The nanobody covers a surface of a bacterial Rieske domain-containing protein formed by the N-terminal loop and strand, neighbouring strands, and a proline-rich, acidic tail. All structures and outcomes described here are computed, and none has been confirmed by experiment.

Target sequence: MNSPGIRIAAIDELPEGKPRVYQVGELYIAVCKVDGEIYALEDRCTHDDGPLASGCLYGYELECPRHGARFDIRDGSICRMPACGEVPTFGVRVDGTDVFISLPPEEPDPLP

Starting nanobody: EVQLVESGGGLVQAGGSLRLSCVASGITLGIYGNAWYRQPPGNERDWVATILGYLINYADSVKGRFTVSRDNAKNTLYLQMNSLEPEDTATYYCWDDRYQIWGQGTLVTVSS

Structure prediction before any mutation:
């Protein structure tokens, strides 16, 4: 059995091109829909540690609203300075209309 | 050692109720998401309910009849199942997304 993830939404509930943010404790997760595909990454700009997902999506690049850092939503990689590190991404699985995410970054934490 | 142990399953007549429990050892539930899944005989494991921070959602087939909750003091996830139908017959599993682990399952059989 592959990781089942956590069902967060129906795919129809997620707006195209506009990230939706989910909070779990101190972790904030941006869930993005681009061309019907779903991606999930931490809602934290690596330049100033502030919210990232309130900015705009340009294709697959999510632009931080404060200083214009950009990150690829597919893998968290830096697309434009002043980003100073990658953004963690989360696994996404779509089953029918249900969207599931895996909330540790794609590698699970080691068992205690 | 880390484990999730489900209990509360059994044989019940249609229209009846059961309360399932999932007790976690060696980890704290609820840091990320938790969920209930079920596997009907001869079928794949299907999502039933999610509890993720303040987000709670249910599969359409159980909405209005099942309630998920978590008691953090007891480190226990619950599934209250009311108005049970023969189609609810399955092994029910709890899932912790942070550690990517399943419980062992508890069998629920609903007779007509």
């Amino acid at each position: 059995m592959n990781s089942p993830g956590i069902r967060i939404a129906a795919i129809d509930e997620l707006p195209e091109g506009k990230p939706r943010v989910y909070q779990v404790g101190e972790l904030y997760i941006a869930v993005c829909k681009v061309d019907g595909e779903i991606y999930a990454l931490e809602d934290r700009c690596t330049h100033d540690d502030g919210p990232l997902a309130s900015g705009c999506l340009y294709g697959y690049e999510l632009e931080c609203p404060r200083h214009g850092a950009r990150f690829d939503i597919r893998d968290g990689s830096i697309c434009r300075m002043p980003a100073c590190g990658e953004v963690p991404t989360f696994g996404v699985r779509v089953d029918g209309t249900d969207v599931f995410i895996s909330l540790p970054p794609e590698e699970p934490d080691p068992l205690p | 050692e880390v484990q999730l142990v489900e209990s509360g399953g059994g044989l019940v007549q249609a229209g009846g109720s059961l309360r399932l429990s999932c007790v976690a050892s060696g980890i704290t539930l609820g840091i990320y998401g938790n969920a209930w899944y079920r596997q009907p005989p001869g079928n794949e494991r299907d999502w039933v309910a999610t509890i993720l921070g303040y987000l709670i959602n249910y599969a359409d087939s159980v909405k209005g009849r099942f309630t998920v909750s978590r008691d953090n003091a007891k480190n226990t996830l619950y599934l209250q199942m009311n108005s049970l139908e023969p189609e609810d017959t399955a092994t029910y599993y709890c899932w912790d997304d942070r550690y990517q682990i399943w419980g062992q399952g508890t069998l629920v059989t609903v007779s007509s």

Residues are numbered sequentially along each chain, not by an antibody convention. Each variant is built on the baseline, the best design so far, and its mutations are kept only if it ranks higher.

The first variant combines G33L in CDR1 with L55D in CDR2, and ranks far lower than the starting design. The binder's Gly33 only grazes the target's Ile6 and Leu103, while its Leu55 rests against target Ile8 and Tyr22. No reliable pose emerges for the variant. Added bulk at 33 or a charge against a hydrophobic patch could each be responsible.

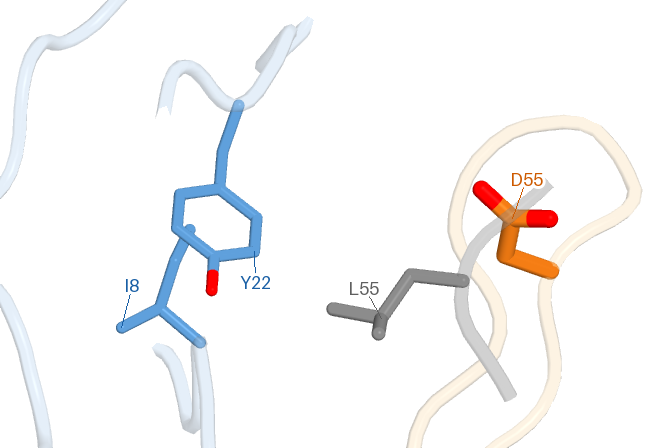
L55D beside target Ile8 and Tyr22, with the old side chain in gray, the new one in orange and target residues in blue. The close-ups each come from a single predicted structure, whose polar contacts are dashed; the text follows the consensus of the predictions, so the two can differ.

With G26P and D97F, the predicted effect is strongly negative. The binder's Gly26 hardly reaches target Pro112, but Asp97 in CDR3 lies against target Ile6 and hydrogen-bonds to the backbone of Leu103. The model cannot place this variant with confidence. Phenylalanine gives up that bond and may be too large, although proline could also distort CDR1.

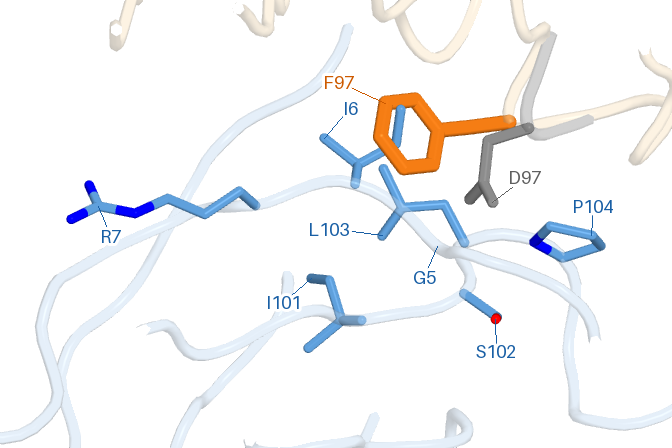
D97F laid onto the baseline pose, near target Ile6, Leu103 and Pro104.

The pair I31V and R98V is inferior by the score. The binder's Ile31 makes only glancing contact with target Val24, whereas Arg98 forms a salt bridge with Asp109 in the acidic tail. Valine cannot supply that charge, a plausible cause, though the pose is uncertain and neither mutation is isolated.

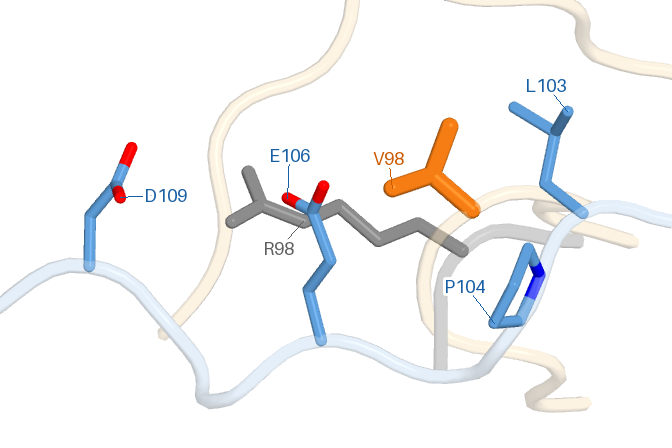
R98V with target Leu103, Pro104, Glu106 and Asp109.

G33I together with D97Y ranks much lower. Both original binder residues lie by the target's Ile6 and Leu103, so the variant enlarges two side chains facing the same spot. Crowding is a reasonable inference, but there is no dependable pose to confirm it.

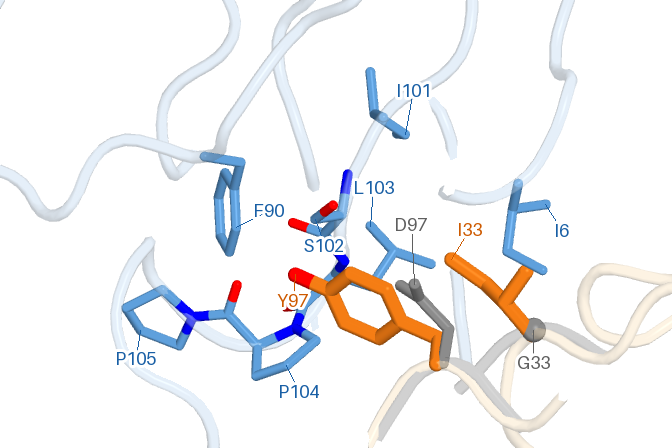
D97Y and G33I laid onto the baseline pose, near target Ile6 and Leu103.

D97N alone leaves the ranking essentially unchanged. Asparagine loses the hydrogen bond to the target's Leu103 backbone and instead packs against both Ile6 and Leu103. Elsewhere, the binder's Ile31 and Tyr32 gain contacts with target Gly25, while Asn57 loses its bond to the backbone of target Ile8. The charge at 97 thus appears dispensable, though the starting design remains the baseline.

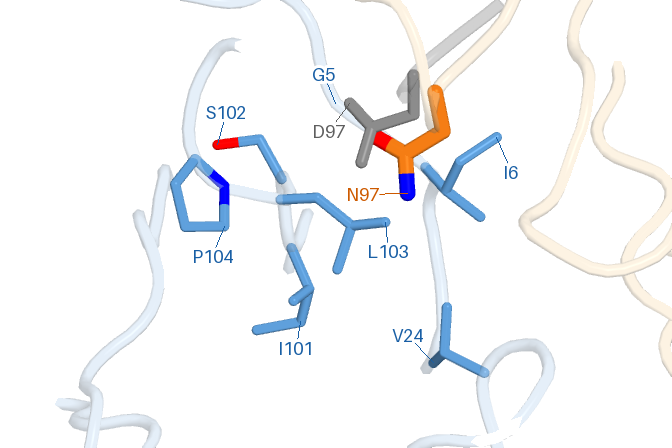
D97N with target Ile6, Val24 and Leu103.

For L55R, the predicted effect is large and negative. Arginine replaces the leucine that covers target Ile8 and Tyr22, and the complex no longer has a trustworthy pose. This single mutation shows that position 55 matters, probably because a long, charged side chain is a poor partner for these hydrophobic residues.

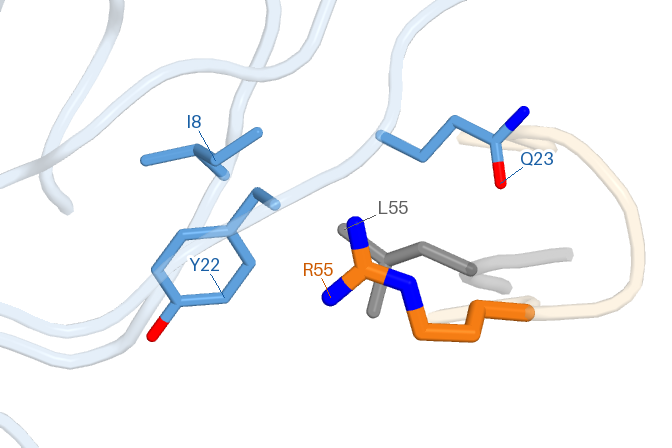
L55R with target Ile8, Tyr22 and Gln23.

A variant carrying L52Y and G53V is far inferior by the score. In CDR2, Leu52 sits against the target's Ile6 and Val24, and Gly53 just brushes Gln23. The variant's placement is unresolved. The ring may not fit where leucine does, or valine may disfavor a loop shape that glycine allows.

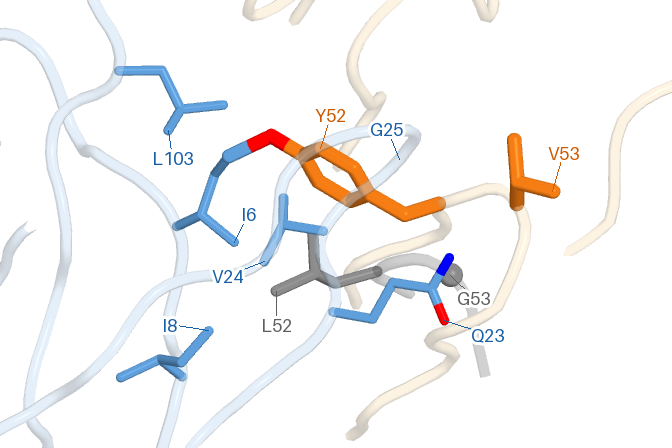
L52Y and G53V with target Ile6, Gln23 and Val24.

I31Y with I56T ranks lower. The binder's Ile31 is at the margin of target Val24, and Ile56 has no persistent contact with the target. The variant yields no convincing pose, and such sparse contacts do not explain the decline.

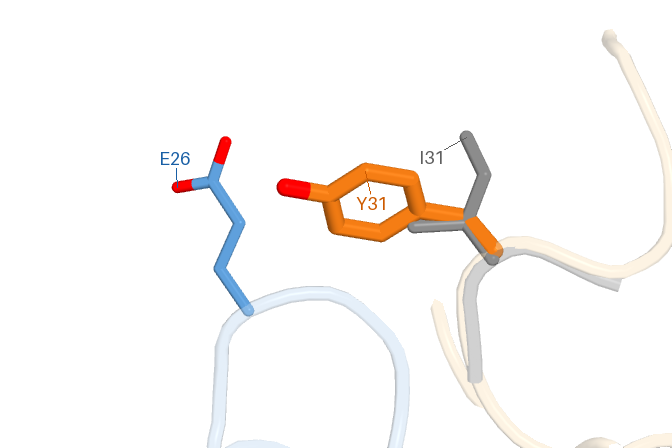
I31Y beside target Glu26.

The combination of L52V and N57S is level with the baseline. Valine retains leucine's contacts with target Ile6 and Val24, suggesting that a smaller aliphatic residue suffices. Serine loses the bond to the target's Ile8 backbone and only skims Arg7. The binder's Tyr37 and Thr50 also each lose a hydrogen bond to the target backbone, perhaps offset by new ones from Tyr32 and Arg98 to target Glu106. Neither mutation is retained.

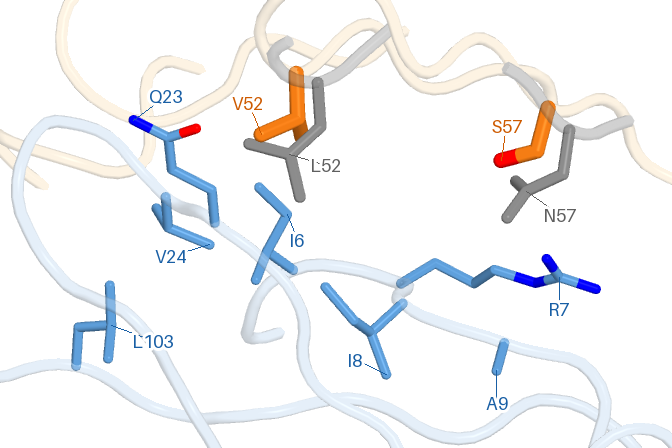
L52V and N57S with target Ile6, Arg7, Ile8 and Val24.

Y32L and L55V together rank far below the baseline. The binder's Tyr32 leans on target Leu27 and Leu103, and Leu55 on Ile8 and Tyr22. Both replacements are hydrophobic but smaller, and no reliable pose results. Valine may be too short to reach its partners, though the change at 32 could equally contribute.

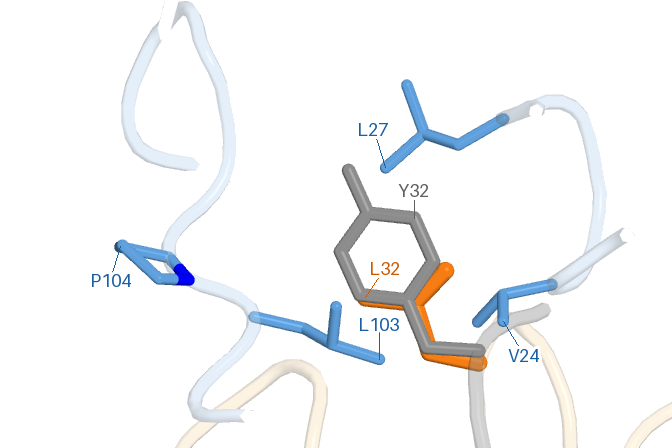
Y32L with target Val24, Leu27 and Leu103.

The single mutation T50W has a strongly negative predicted effect. The binder's Thr50 lies against target Ile6 and Arg7 and hydrogen-bonds to the Arg7 backbone. The variant cannot be positioned confidently. Tryptophan lacks the hydroxyl and is probably too bulky for so close an approach to the strand.

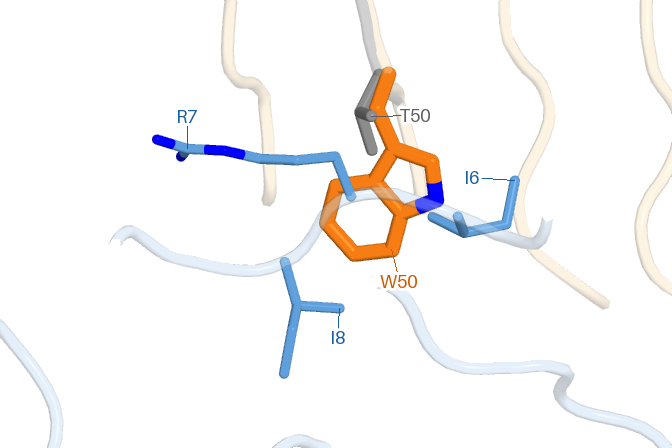
T50W laid onto the baseline pose, against target Ile6, Arg7 and Ile8.

L55F paired with N57F is much inferior by the score. Phenylalanine at 55 preserves hydrophobicity beside target Ile8 and Tyr22 but changes the shape, while at 57 it removes the amide available to bond with the Ile8 backbone. With the pose in doubt, the two effects cannot be separated.

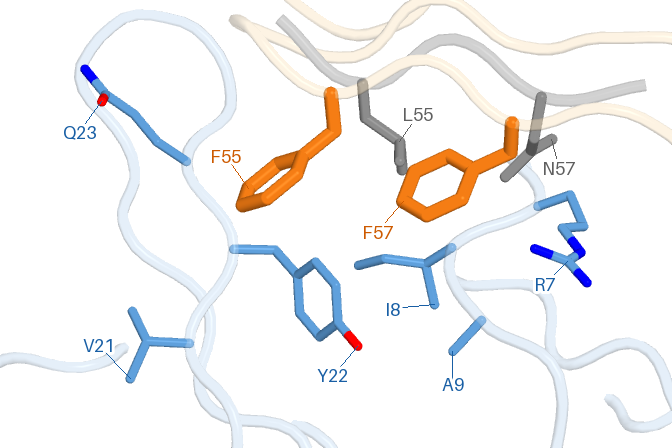
N57F and L55F with target Arg7, Ile8 and Tyr22.

Y32M with D97L ranks higher and becomes the baseline. The binder's Met32 contacts target Val24 in place of Leu27 and Leu103, while Leu97 trades the backbone hydrogen bond for packing against both Ile6 and Leu103. Leucine is close to aspartate in size and plausibly suits these hydrophobic neighbours better, although credit belongs to the pair. The binder's Trp47 also gains contact with target Asp98, and Trp95 with Gly5, while Tyr37 loses its bond to the Pro4 backbone and Leu55 its contact with Ile8.

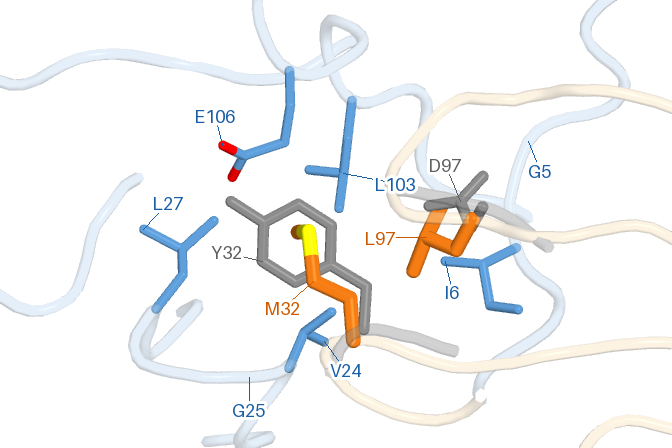
D97L and Y32M with target Ile6, Val24, Leu27 and Leu103.

On this new baseline, T50Y ranks far lower. Threonine still touches target Ile6 and bonds to the Arg7 backbone, whereas the tyrosine variant has no credible pose. Tyrosine has a hydroxyl too, but at the end of a large ring, so this result and that for tryptophan both suggest limited room.

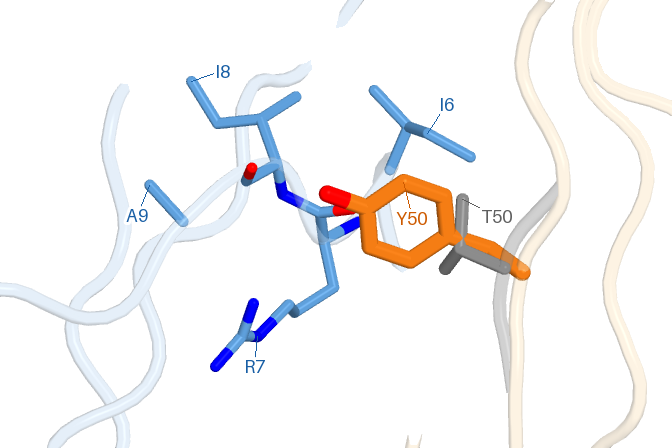
T50Y laid onto the baseline pose, along target Ile6 to Ala9.

The predicted effect of L97Y and Q100M is sharply negative. Leu97 fits against target Ile6 and Leu103, while the binder's Gln100 hydrogen-bonds to target Ser3 and the Leu103 backbone and touches Pro105. The variant's pose is indeterminate. Methionine removes the polar amide, and a ring at 97 again accompanies a steep decline, though always alongside another mutation.

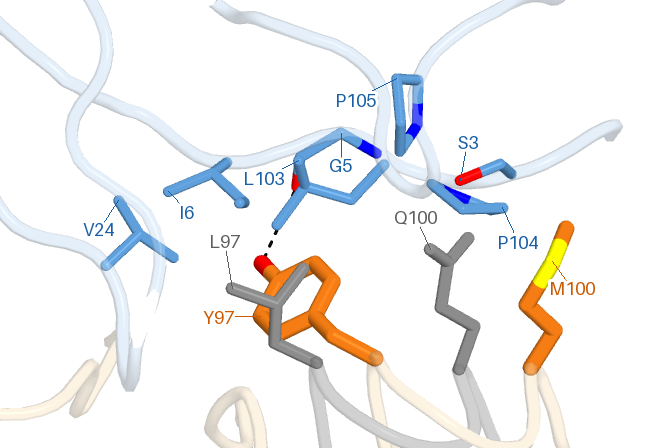
L97Y and Q100M with target Ser3, Ile6, Leu103 and Pro105.

Combining L55F with W95R gives a variant far inferior by the score. Leu55 now rests on target Tyr22, and Trp95 in CDR3 covers target Pro4 and Gly5. No firm placement is found. Arginine exchanges a broad ring suited to proline for a flexible, charged chain, but L55F, shared with another low-ranking variant, may also be responsible.

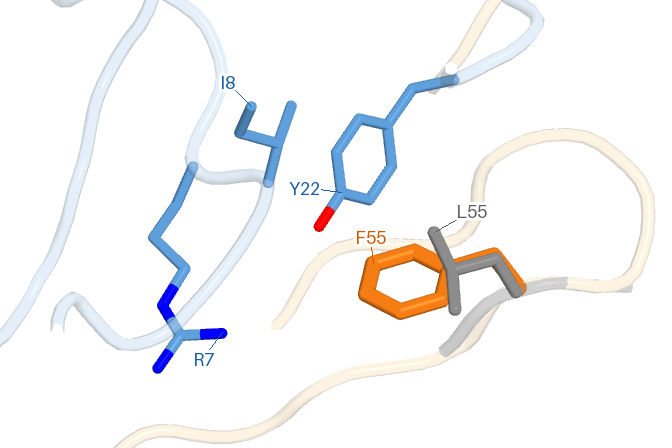
L55F laid onto the baseline pose, near target Arg7, Ile8 and Tyr22.

Q100N is superior by the score and joins Y32M and D97L in the baseline. Asparagine, one methylene shorter, packs against target Ser3 and Pro105 without either of glutamine's hydrogen bonds, and the binder's Trp95 gains contact with target Ile6. The shorter amide may let CDR3 settle more snugly, although the contacts only partly explain the gain.

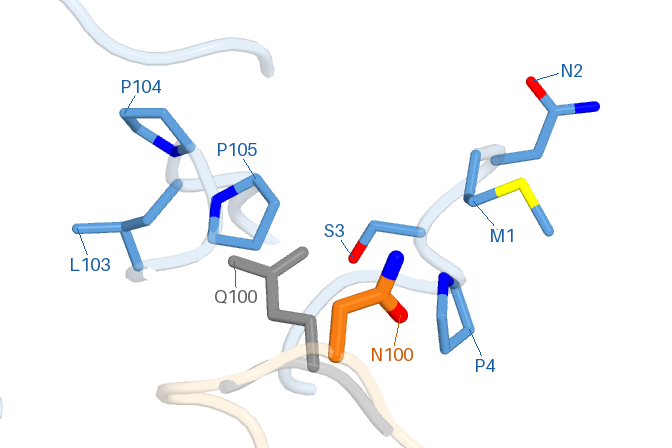
Q100N with target Ser3, Leu103 and Pro105.

L52F with N100L ranks much lower, and the baseline stands. The binder's Leu52 contacts target Val24, and Asn100 lies by Ser3 and Pro105. The variant lacks a reliable pose. A ring at 52 may again be too large, or leucine may be a poor substitute for the amide near a polar serine.

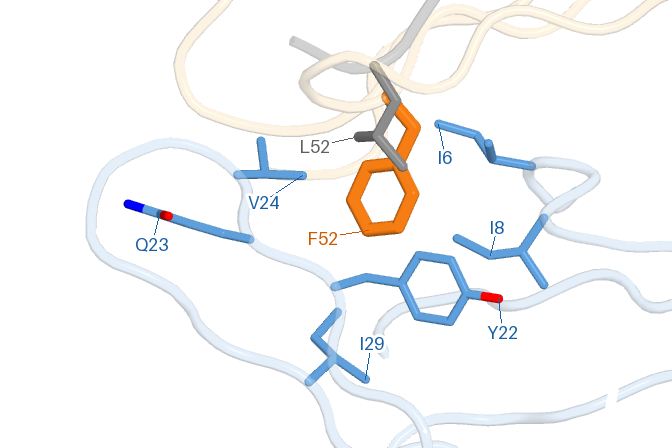
L52F with target Ile6, Ile8, Tyr22 and Val24.

The best design overall carries Y32M, D97L and Q100N. It ranks far higher than the starting nanobody, and its predicted interface is of moderate confidence.

Final nanobody: EVQLVESGGGLVQAGGSLRLSCVASGITLGIMGNAWYRQPPGNERDWVATILGYLINYADSVKGRFTVSRDNAKNTLYLQMNSLEPEDTATYYCWDLRYNIWGQGTLVTVSS

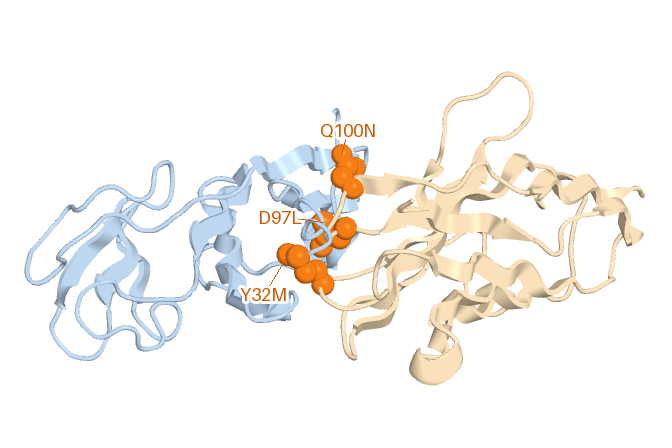
The final complex, with the target in pale blue, the binder in pale orange and the mutated side chains as orange spheres.

For this target, the predictions favor moderately sized hydrophobic side chains over its central patch: binder Leu97 against target Ile6 and Leu103, Met32 and Leu52 against Val24, and Leu55 against Tyr22. Valine appears tolerated at 52, whereas no variant replacing Leu55 holds its rank. The target's N-terminal strand offers backbone hydrogen bonds at Gly5, Arg7 and Ile8, met by the binder's Tyr37, Thr50 and Asn57. Among these, a small residue at 50 has the clearest support, and the bond from 57 appears expendable.

Around this core, the modelled binder places Trp95 and Trp102 on target Pro4, and Trp47 on target Arg7, Asp98 and Phe100. Its Arg98 forms a salt bridge with Glu106, Tyr99 lies along the same tail, and a short amide at 100 is favored beside target Ser3 and Pro105. The predictions argue most directly against large aromatic residues at 50 and arginine at 55. On the weaker evidence of paired mutations, they also disfavor rings at 52 and 97, added bulk at 33, hydrophobic replacements at 100, and the loss of Trp95 or Arg98.